A glutamate on an exposed loop, next to a pair of tyrosines, was the most distinctive residue of the site on ORF12L from Cyprinid herpesvirus 3. The binder was a 123-residue nanobody (VHH), numbered sequentially rather than by an antibody scheme. All structures and binding effects were calculated, with no experimental measurement.

Target sequence: MKLLVILGLGLCYLAVQAKPTRHSSCGETEYYETELQKCCQKCQPGTKFKSVCTKDSPTVCEACVAGSTYSATHNYYENCFSCDKCSGGRKVVKEQCTPTKNTVCGCQGDYEMKTVGGTNMCRKPKRS

Starting nanobody: QVKLEESGGGSVQAGGSLRLSCAASGHTSSLSLMGWFRQVPGKEREGVARIFTGNGRTWYADSVRDRFTISQDNAKNTVYLQMNSLKLEDTAIYYCTLRNYGYGDSGELRRVWGQGTQVTVSS

Modelled complex:
Amino acid sequence: MKLLVILGLGLCYLAVQAKPTRHSSCGETEYYETELQKCCQKCQPGTKFKSVCTKDSPTVCEACVAGSTYSATHNYYENCFSCDKCSGGRKVVKEQCTPTKNTVCGCQGDYEMKTVGGTNMCRKPKRS
Amino acid sequence: QVKLEESGGGSVQAGGSLRLSCAASGHTSSLSLMGWFRQVPGKEREGVARIFTGNGRTWYADSVRDRFTISQDNAKNTVYLQMNSLKLEDTAIYYCTLRNYGYGDSGELRRVWGQGTQVTVSS
């Protein structure tokens, strides 16, 4: 009886872990192009995917919009991500958004960033 | 194999609001891009808003920025487009789309399209 429970849990974990990619023959910065049956380069950080590689051309990519959108990884996403705005109580921009890196938010004065219930908030450190 | 069920279209006066829904059924990956394109008759389809369902990151076209909000219900594979302050120029057929990522091959780059829903904004 208890053996079936252990096997069930083990199979569940294996199934979740077993599906990261279908074509392991490509490198981490590549994707497999199914019509050509070959690996093609992903777009570099700071760019987004525009069109798939062909037999005559590599993947076509477009730049993210400086100050507005970013992409931090090699990717084949059709959009860059919108930059964070650091809005809300006592938040300030520590580092501006760049095409490769999202905005980094910090806190005014001696406030410190704390994660409360999954939300980042600026809180004053305790003193006595 | 993935199917998209759209709802929420209709007619509204300028300045009004509508909310579109799109439910995905079938196989989706942990990194899926869902959202809307729209098409005005005689023109090419254009992207409106998108959300990566795995991390919640979004993208908006400049023409709808600050008026439209895309959101998701993680438990239901459903995304919503809240369209506020609607203008005559927002009149179009709105198509829900989905693209799976995370399997590492170009077969996942093909978009799944919904049947489209008409949004009509009148003065």
């Amino acid at each position: 009886m208890k053996l079936l429970v252990i096997l069930g849990l083990g199979l569940c974990y294996l199934a979740v872990q077993a599906k990261p990619t279908r074509h392991s023959s490509c490198g981490e910065t590549e994707y497999y192009e199914t019509e050509l049956q070959k690996c093609c380069q992903k777009c570099q950080p700071g760019t987004k995917f525009k069109s798939v590689c062909t037999k005559d051309s590599p993947t076509v990519c477009e730049a993210c919009v400086a100050g507005s959108t970013y992409s931090a990884t090699h990717n084949y996403y059709e959009n860059c991500f919108s930059c964070d705005k650091c809005s809300g109580g006592r938040k300030v921009v520590k580092e501006q958004c760049t095409p490769t890196k999202n905005t980094v938010c910090g806190c005014q004065g001696d406030y410190e960033m704390k994660t409360v219930g999954g939300t980042n908030m600026c809180r004053k450190p305790k003193r006595s | 194999q993935v199917k998209l069920e759209e709802s929420g279209g209709g007619s509204v006066q300028a300045g009004g609001s509508l909310r579109l829904s799109c439910a995905a059924s079938g196989h989706t990956s942990s990194l899926s891009l869902m959202g809307w394109f729209r098409q005005v008759p005689g023109k090419e389809r254009e992207g409106v808003a998108r959300i990566f369902t795995g991390n919640g990151r979004t993208w908006y076209a400049d023409s709808v920025r600050d008026r439209f909000t895309i959101s998701q219900d993680n438990a239901k594979n459903t995304v919503y487009l809240q369209m506020n302050s609607l203008k005559l120029e927002d009149t179009a057929i709105y198509y829900c789309t989905l693209r799976n990522y995370g399997y590492g091959d170009s077969g996942e780059l093909r978009r799944v399209w919904g049947q489209g829903t008409q949004v009509t904004v009148s003065s």

In the starting model, that glutamate, Glu78, formed salt bridges with binder Arg50, Arg99 and Arg111. CDR2 lay along the target loop from Tyr77 to Asp84, while CDR3 reached the strand bearing Tyr31 to Glu33. Each variant added one binder mutation to the current lead, initially the starting design.

## Variant 1: S106G

With S106G applied, binding was predicted to weaken sharply. In CDR3, Ser106 had rested against target Tyr31 and Glu33, hydrogen-bonded to Glu33 and Thr34, and paired backbones with Tyr32. The variant could not be placed reliably. Glycine has no side chain and adds flexibility, which may have loosened this pairing.

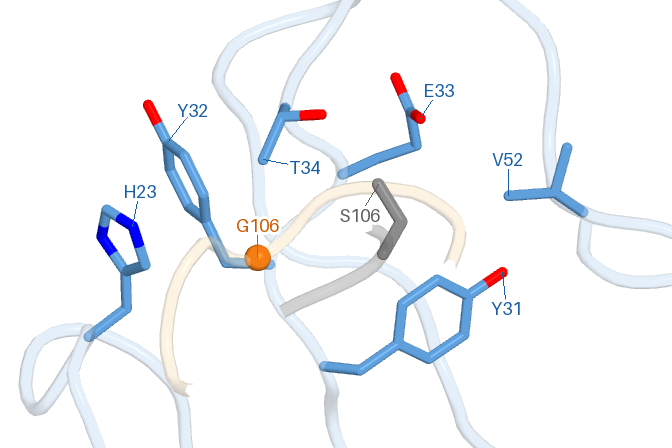
S106G overlaid on the earlier pose near target Tyr31 to Thr34, with the old side chain gray, the new residue orange and target residues blue. Each close-up shows one of several predicted models, with close polar atoms joined by dashes; the text follows the consensus of the predictions, so the two can differ.

## Variant 2: L33P

Taken on its own, L33P appeared to disfavor binding strongly in the model. Leu33 of CDR1 had leaned on target Glu78, and the proline variant had no dependable pose. Proline is shorter and lacks a backbone NH, so it may have both removed that contact and distorted CDR1.

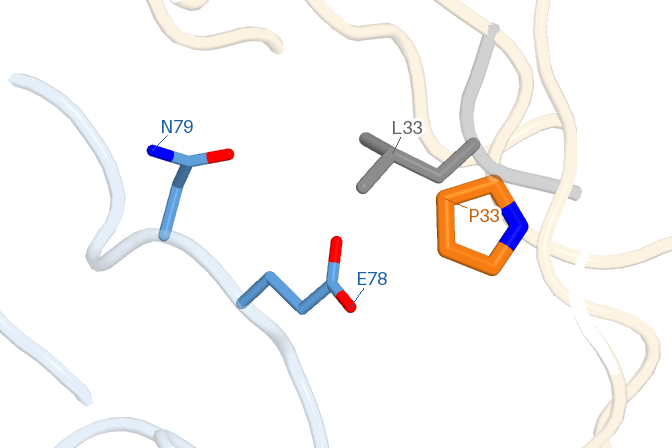
L33P beside target Glu78 and Asn79.

## Variant 3: F52S

The prediction for F52S was much worse binding. Phe52 of CDR2 had contacted target Tyr77 and Phe81, whereas serine left the complex uncertain. A small polar group probably could not cover these aromatic rings.

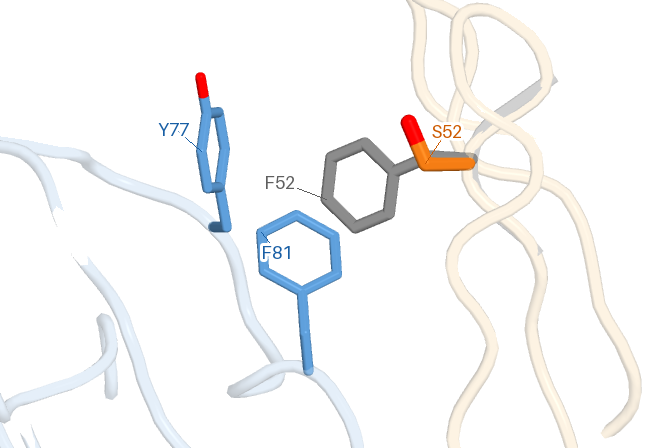
F52S overlaid on the earlier pose, with target Tyr77 and Phe81.

## Variant 4: R111F

The R111F variant underperformed the current lead in predicted binding. Arg111 of CDR3 had formed a salt bridge with target Glu78, which an uncharged ring cannot make. No trustworthy pose emerged, and the missing charge was a plausible cause.

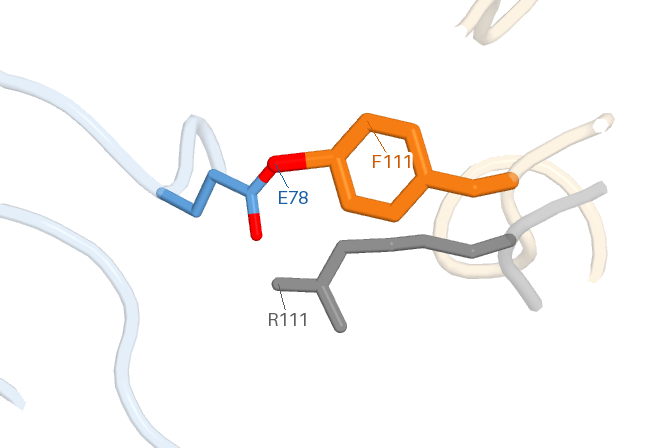
R111F with target Glu78.

## Variant 5: R50K

For R50K, computed binding was much higher, and this variant became the current lead. Like the arginine, Lys50 of CDR2 lay against target Glu78 and Asn79, forming a salt bridge with the former and a hydrogen bond with the latter. Elsewhere, the backbone of binder Asp105 gained a hydrogen bond to target Tyr76, and binder Leu109 lost touch with target Val52. These small changes did not explain so large a gain, although the slimmer lysine may have fitted better in the crowded space around Glu78.

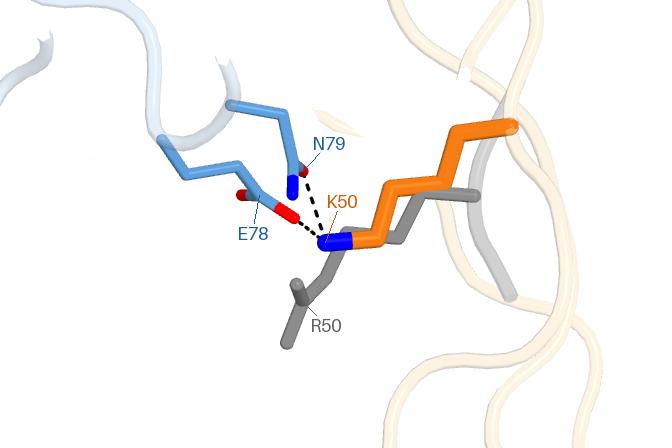
R50K with target Glu78 and Asn79.

## Variant 6: L33K

Benchmarked against the current lead, L33K ranked far lower for predicted binding. It replaced the leucine touching target Glu78 with an opposite charge, yet gave no credible complex. Binder Lys50, Arg99 and Arg111 already served that glutamate, so another cation may have been repelled.

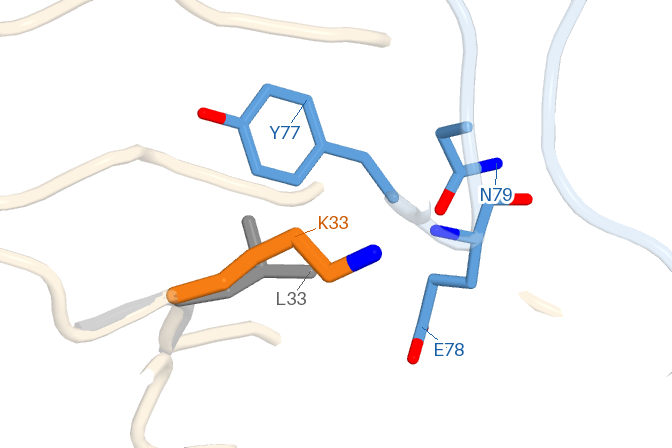
L33K overlaid on the earlier pose, with target Tyr77, Glu78 and Asn79.

## Variant 7: Y101F

When Y101F was applied, the expected affinity fell steeply. Tyr101 of CDR3 had nestled against target Tyr76 and Tyr77 and hydrogen-bonded to the Glu78 backbone. The variant's position was unresolved. Because phenylalanine lacks only the hydroxyl, that hydrogen bond probably helped to anchor the loop.

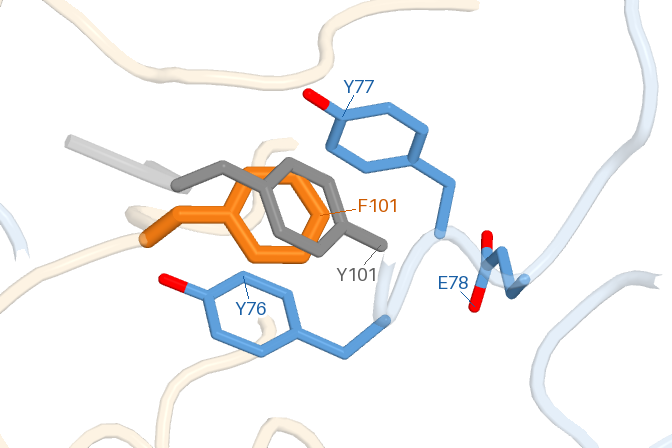
Y101F with target Tyr76, Tyr77 and Glu78.

## Variant 8: W59H

By itself, W59H appeared highly unfavorable for modelled binding. Trp59 of CDR2 had covered target Asn79, and histidine yielded no reliable arrangement. Its smaller, more polar ring presumably could not replace the broad face of the indole.

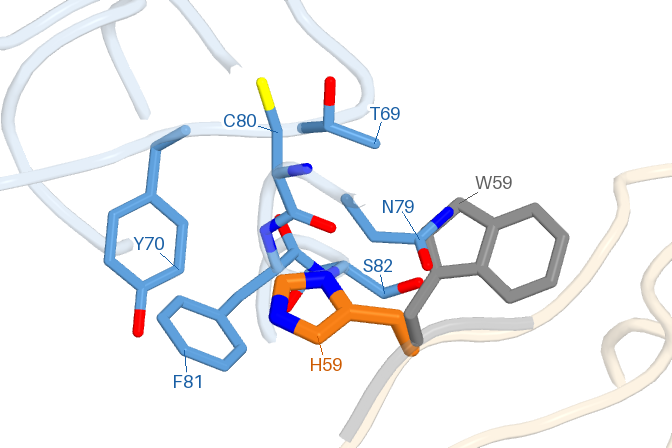
W59H overlaid on the earlier pose, with target Tyr70 and Asn79 to Ser82.

## Variant 9: G104M

In short, G104M likely left predicted binding unchanged, and it was not retained. Gly104 of CDR3 had made backbone hydrogen bonds to target Tyr32 and Tyr76. Methionine instead touched target Tyr31, Phe49 and Tyr76 in a shifted pose, and binder Asp105 lost its backbone bond to Tyr76. New nonpolar contact seemed to offset the lost hydrogen bonds.

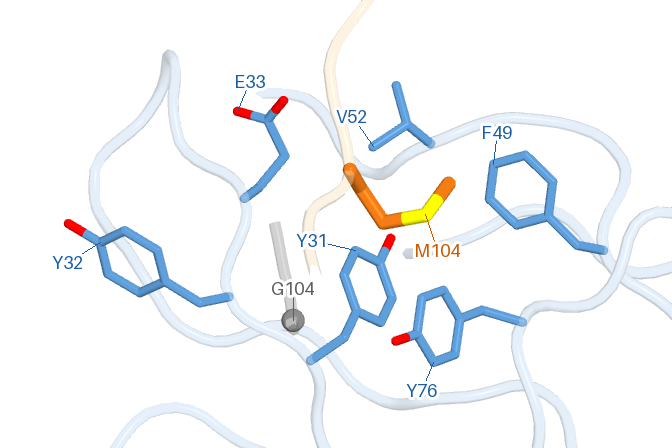
G104M, with the old binder overlaid on the new pose, near target Tyr31, Tyr32, Phe49 and Tyr76.

## Variant 10: L33T

The L33T variant's computed binding fell far short of the current lead's. Unlike leucine, Thr33 kept no consistent contact with target Glu78. Binder Leu31 also left target Tyr77, and binder Asp105 lost its bond to Tyr76, although binder Ser106 gained one to the Tyr32 backbone. Threonine was probably too short and polar to fill the leucine's space.

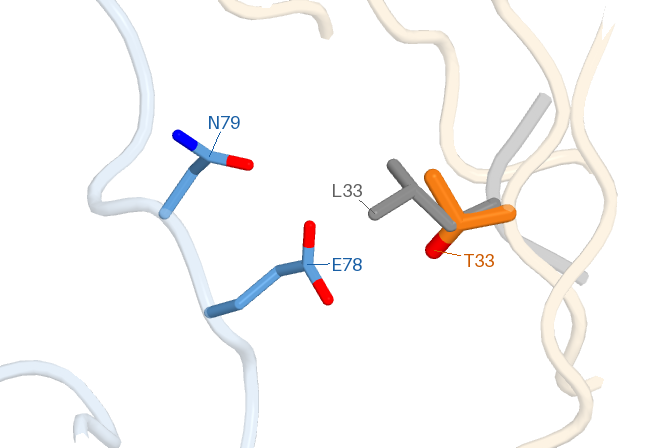
L33T with target Glu78 and Asn79.

## Variant 11: R57N

For R57N, predicted binding was higher, and the mutation joined R50K in the current lead. Asn57 of CDR2 preserved the arginine's hydrogen bond to target Tyr70 and contact with Phe81, but not its salt bridge with Asp84. Binder Lys50 also parted from target Asn79, and binder Leu31 from Tyr77. These losses did not account for the improvement, but they suggested that the Asp84 salt bridge was dispensable.

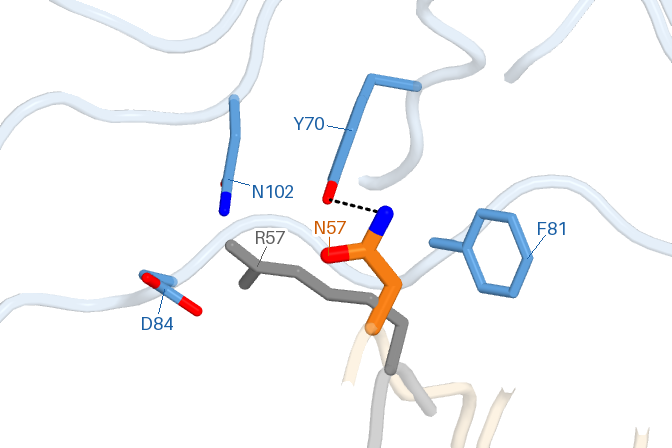
R57N with target Tyr70, Phe81 and Asp84.

## Variant 12: T58I

Against the current lead, T58I ranked about equally for modelled binding and was set aside. Both residues at this CDR2 position paired with target Ser82 backbone to backbone, an interaction that should depend little on the side chain. Binder Lys50 regained Asn79 and the binder Gly104 backbone bonded to Tyr76, without evident benefit.

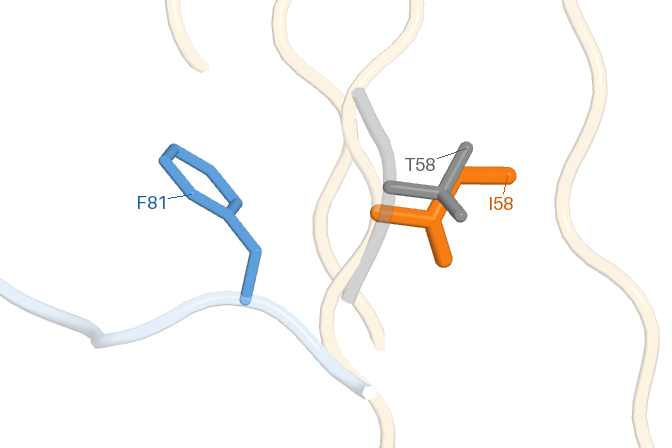
T58I near target Phe81.

## Variant 13: F52N

With F52N in place, the interaction was expected to weaken greatly. The phenylalanine that had met target Tyr77 and Phe81 became a polar amide, and the pose was indeterminate. As with serine, the result suggested that this patch needed a large nonpolar partner.

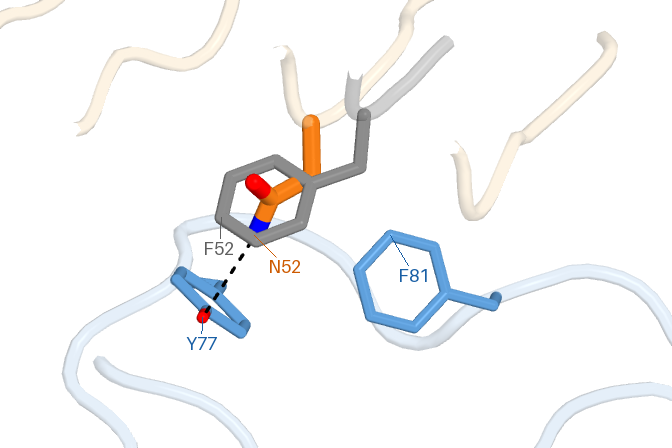
F52N with target Tyr77 and Phe81.

## Variant 14: L33A

Considered alone, L33A appeared to disfavor computed binding. Ala33 did not maintain the leucine's contact with target Glu78. Binder Lys50 no longer pressed against Glu78, though it regained Asn79, and binder Tyr101 lost its bond to the Glu78 backbone. Leucine may therefore have supported its neighbors around the glutamate.

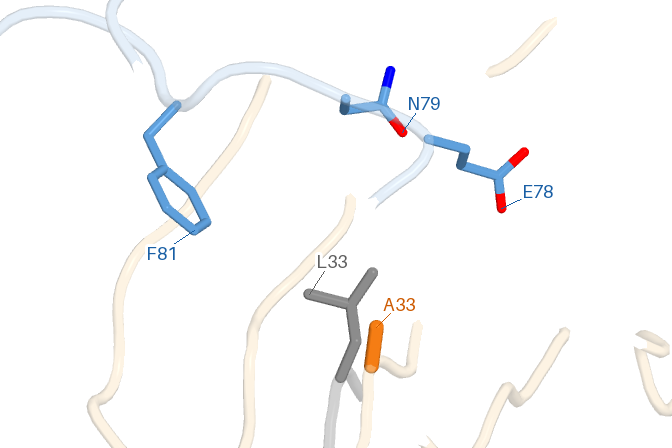
L33A with target Glu78, Asn79 and Phe81.

## Variant 15: N57L

The forecast for N57L was essentially no change in binding, so Asn57 stayed. Leucine kept the contact with target Phe81 but gave up the hydrogen bond to Tyr70, while binder Leu31 and Lys50 recovered their contacts with Tyr77 and Asn79, respectively. Either a polar or a nonpolar neutral residue seemed acceptable here.

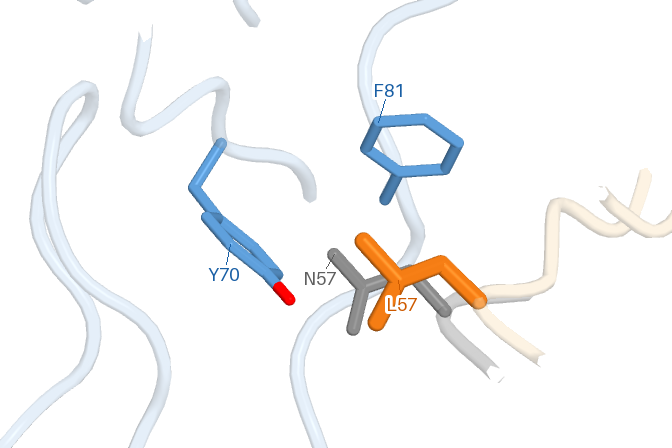
N57L with target Tyr70 and Phe81.

## Variant 16: S106Y

The S106Y variant outperformed the current lead in predicted binding and replaced it. Tyr106 kept the contact with target Tyr31 and the backbone pairing with Tyr32, but traded the serine's bonds to Glu33 and Thr34 for contact with Phe49 and Val52. Binder Leu109 left Phe49, binder Asp105 switched from touching Thr34 to hydrogen-bonding with it, and binder Lys50 bonded to Asn79 again. Covering the hydrophobic patch with a ring was probably worth more than the serine's polar contacts.

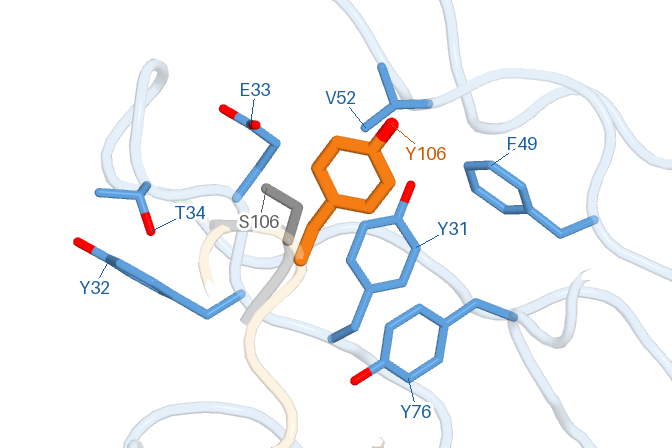
S106Y with target Tyr31 to Thr34, Phe49 and Val52.

## Variant 17: L33R

For L33R, modelled binding was far lower. Replacing the leucine beside target Glu78 with arginine gave no convincing pose. As with lysine, a long cation probably fitted poorly among the positive charges already there.

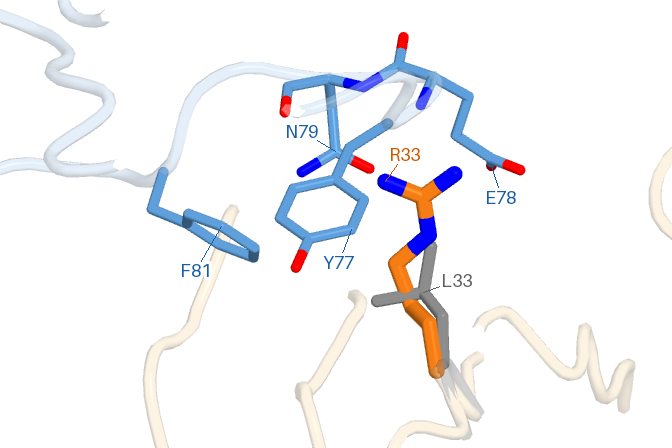
L33R overlaid on the earlier pose, with target Tyr77 to Asn79 and Phe81.

## Final design and site preferences

The best design carried R50K, R57N and S106Y. It was predicted to bind far better than the start, with a confidently modelled interface.

Final nanobody: QVKLEESGGGSVQAGGSLRLSCAASGHTSSLSLMGWFRQVPGKEREGVAKIFTGNGNTWYADSVRDRFTISQDNAKNTVYLQMNSLKLEDTAIYYCTLRNYGYGDYGELRRVWGQGTQVTVSS

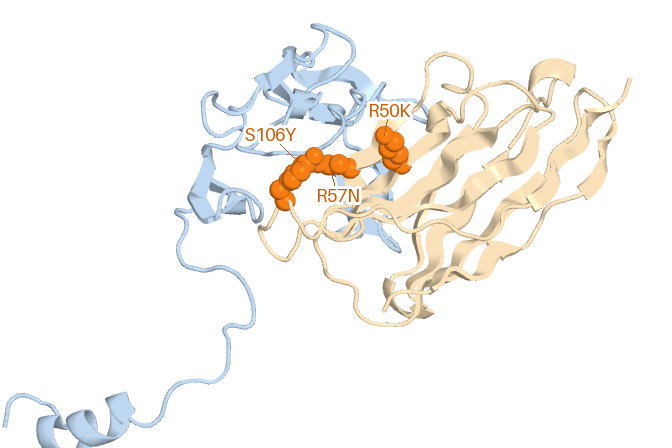
The final complex, with the target pale blue, the binder pale orange and the mutated side chains as orange spheres.

The predictions favored surrounding target Glu78 with binder Lys50, Arg99 and Arg111, alongside Leu33 and the hydroxyl of Tyr101. Lysine was preferred to arginine at position 50, while position 99 went untested. Aromatic binder residues suited the surrounding surface: Phe52 against Tyr77 and Phe81, Trp59 over Asn79, and Tyr106 on Tyr31, Phe49 and Val52. Backbone pairing with target Tyr32 and Ser82 secured the two sides of the site, and in the final model framework Tyr60, Arg65 and Asp66 extended the interface to Ser82, Cys83 and Lys85.

Binder position 57 favored a neutral residue over arginine, and positions 58 and 104 tolerated the hydrophobic replacements tried. The predictions argued against small polar residues at 52, histidine at 59, glycine at 106, and removing either the Tyr101 hydroxyl or the Arg111 charge. At position 33, they favored leucine over every shorter, proline or positively charged alternative tested.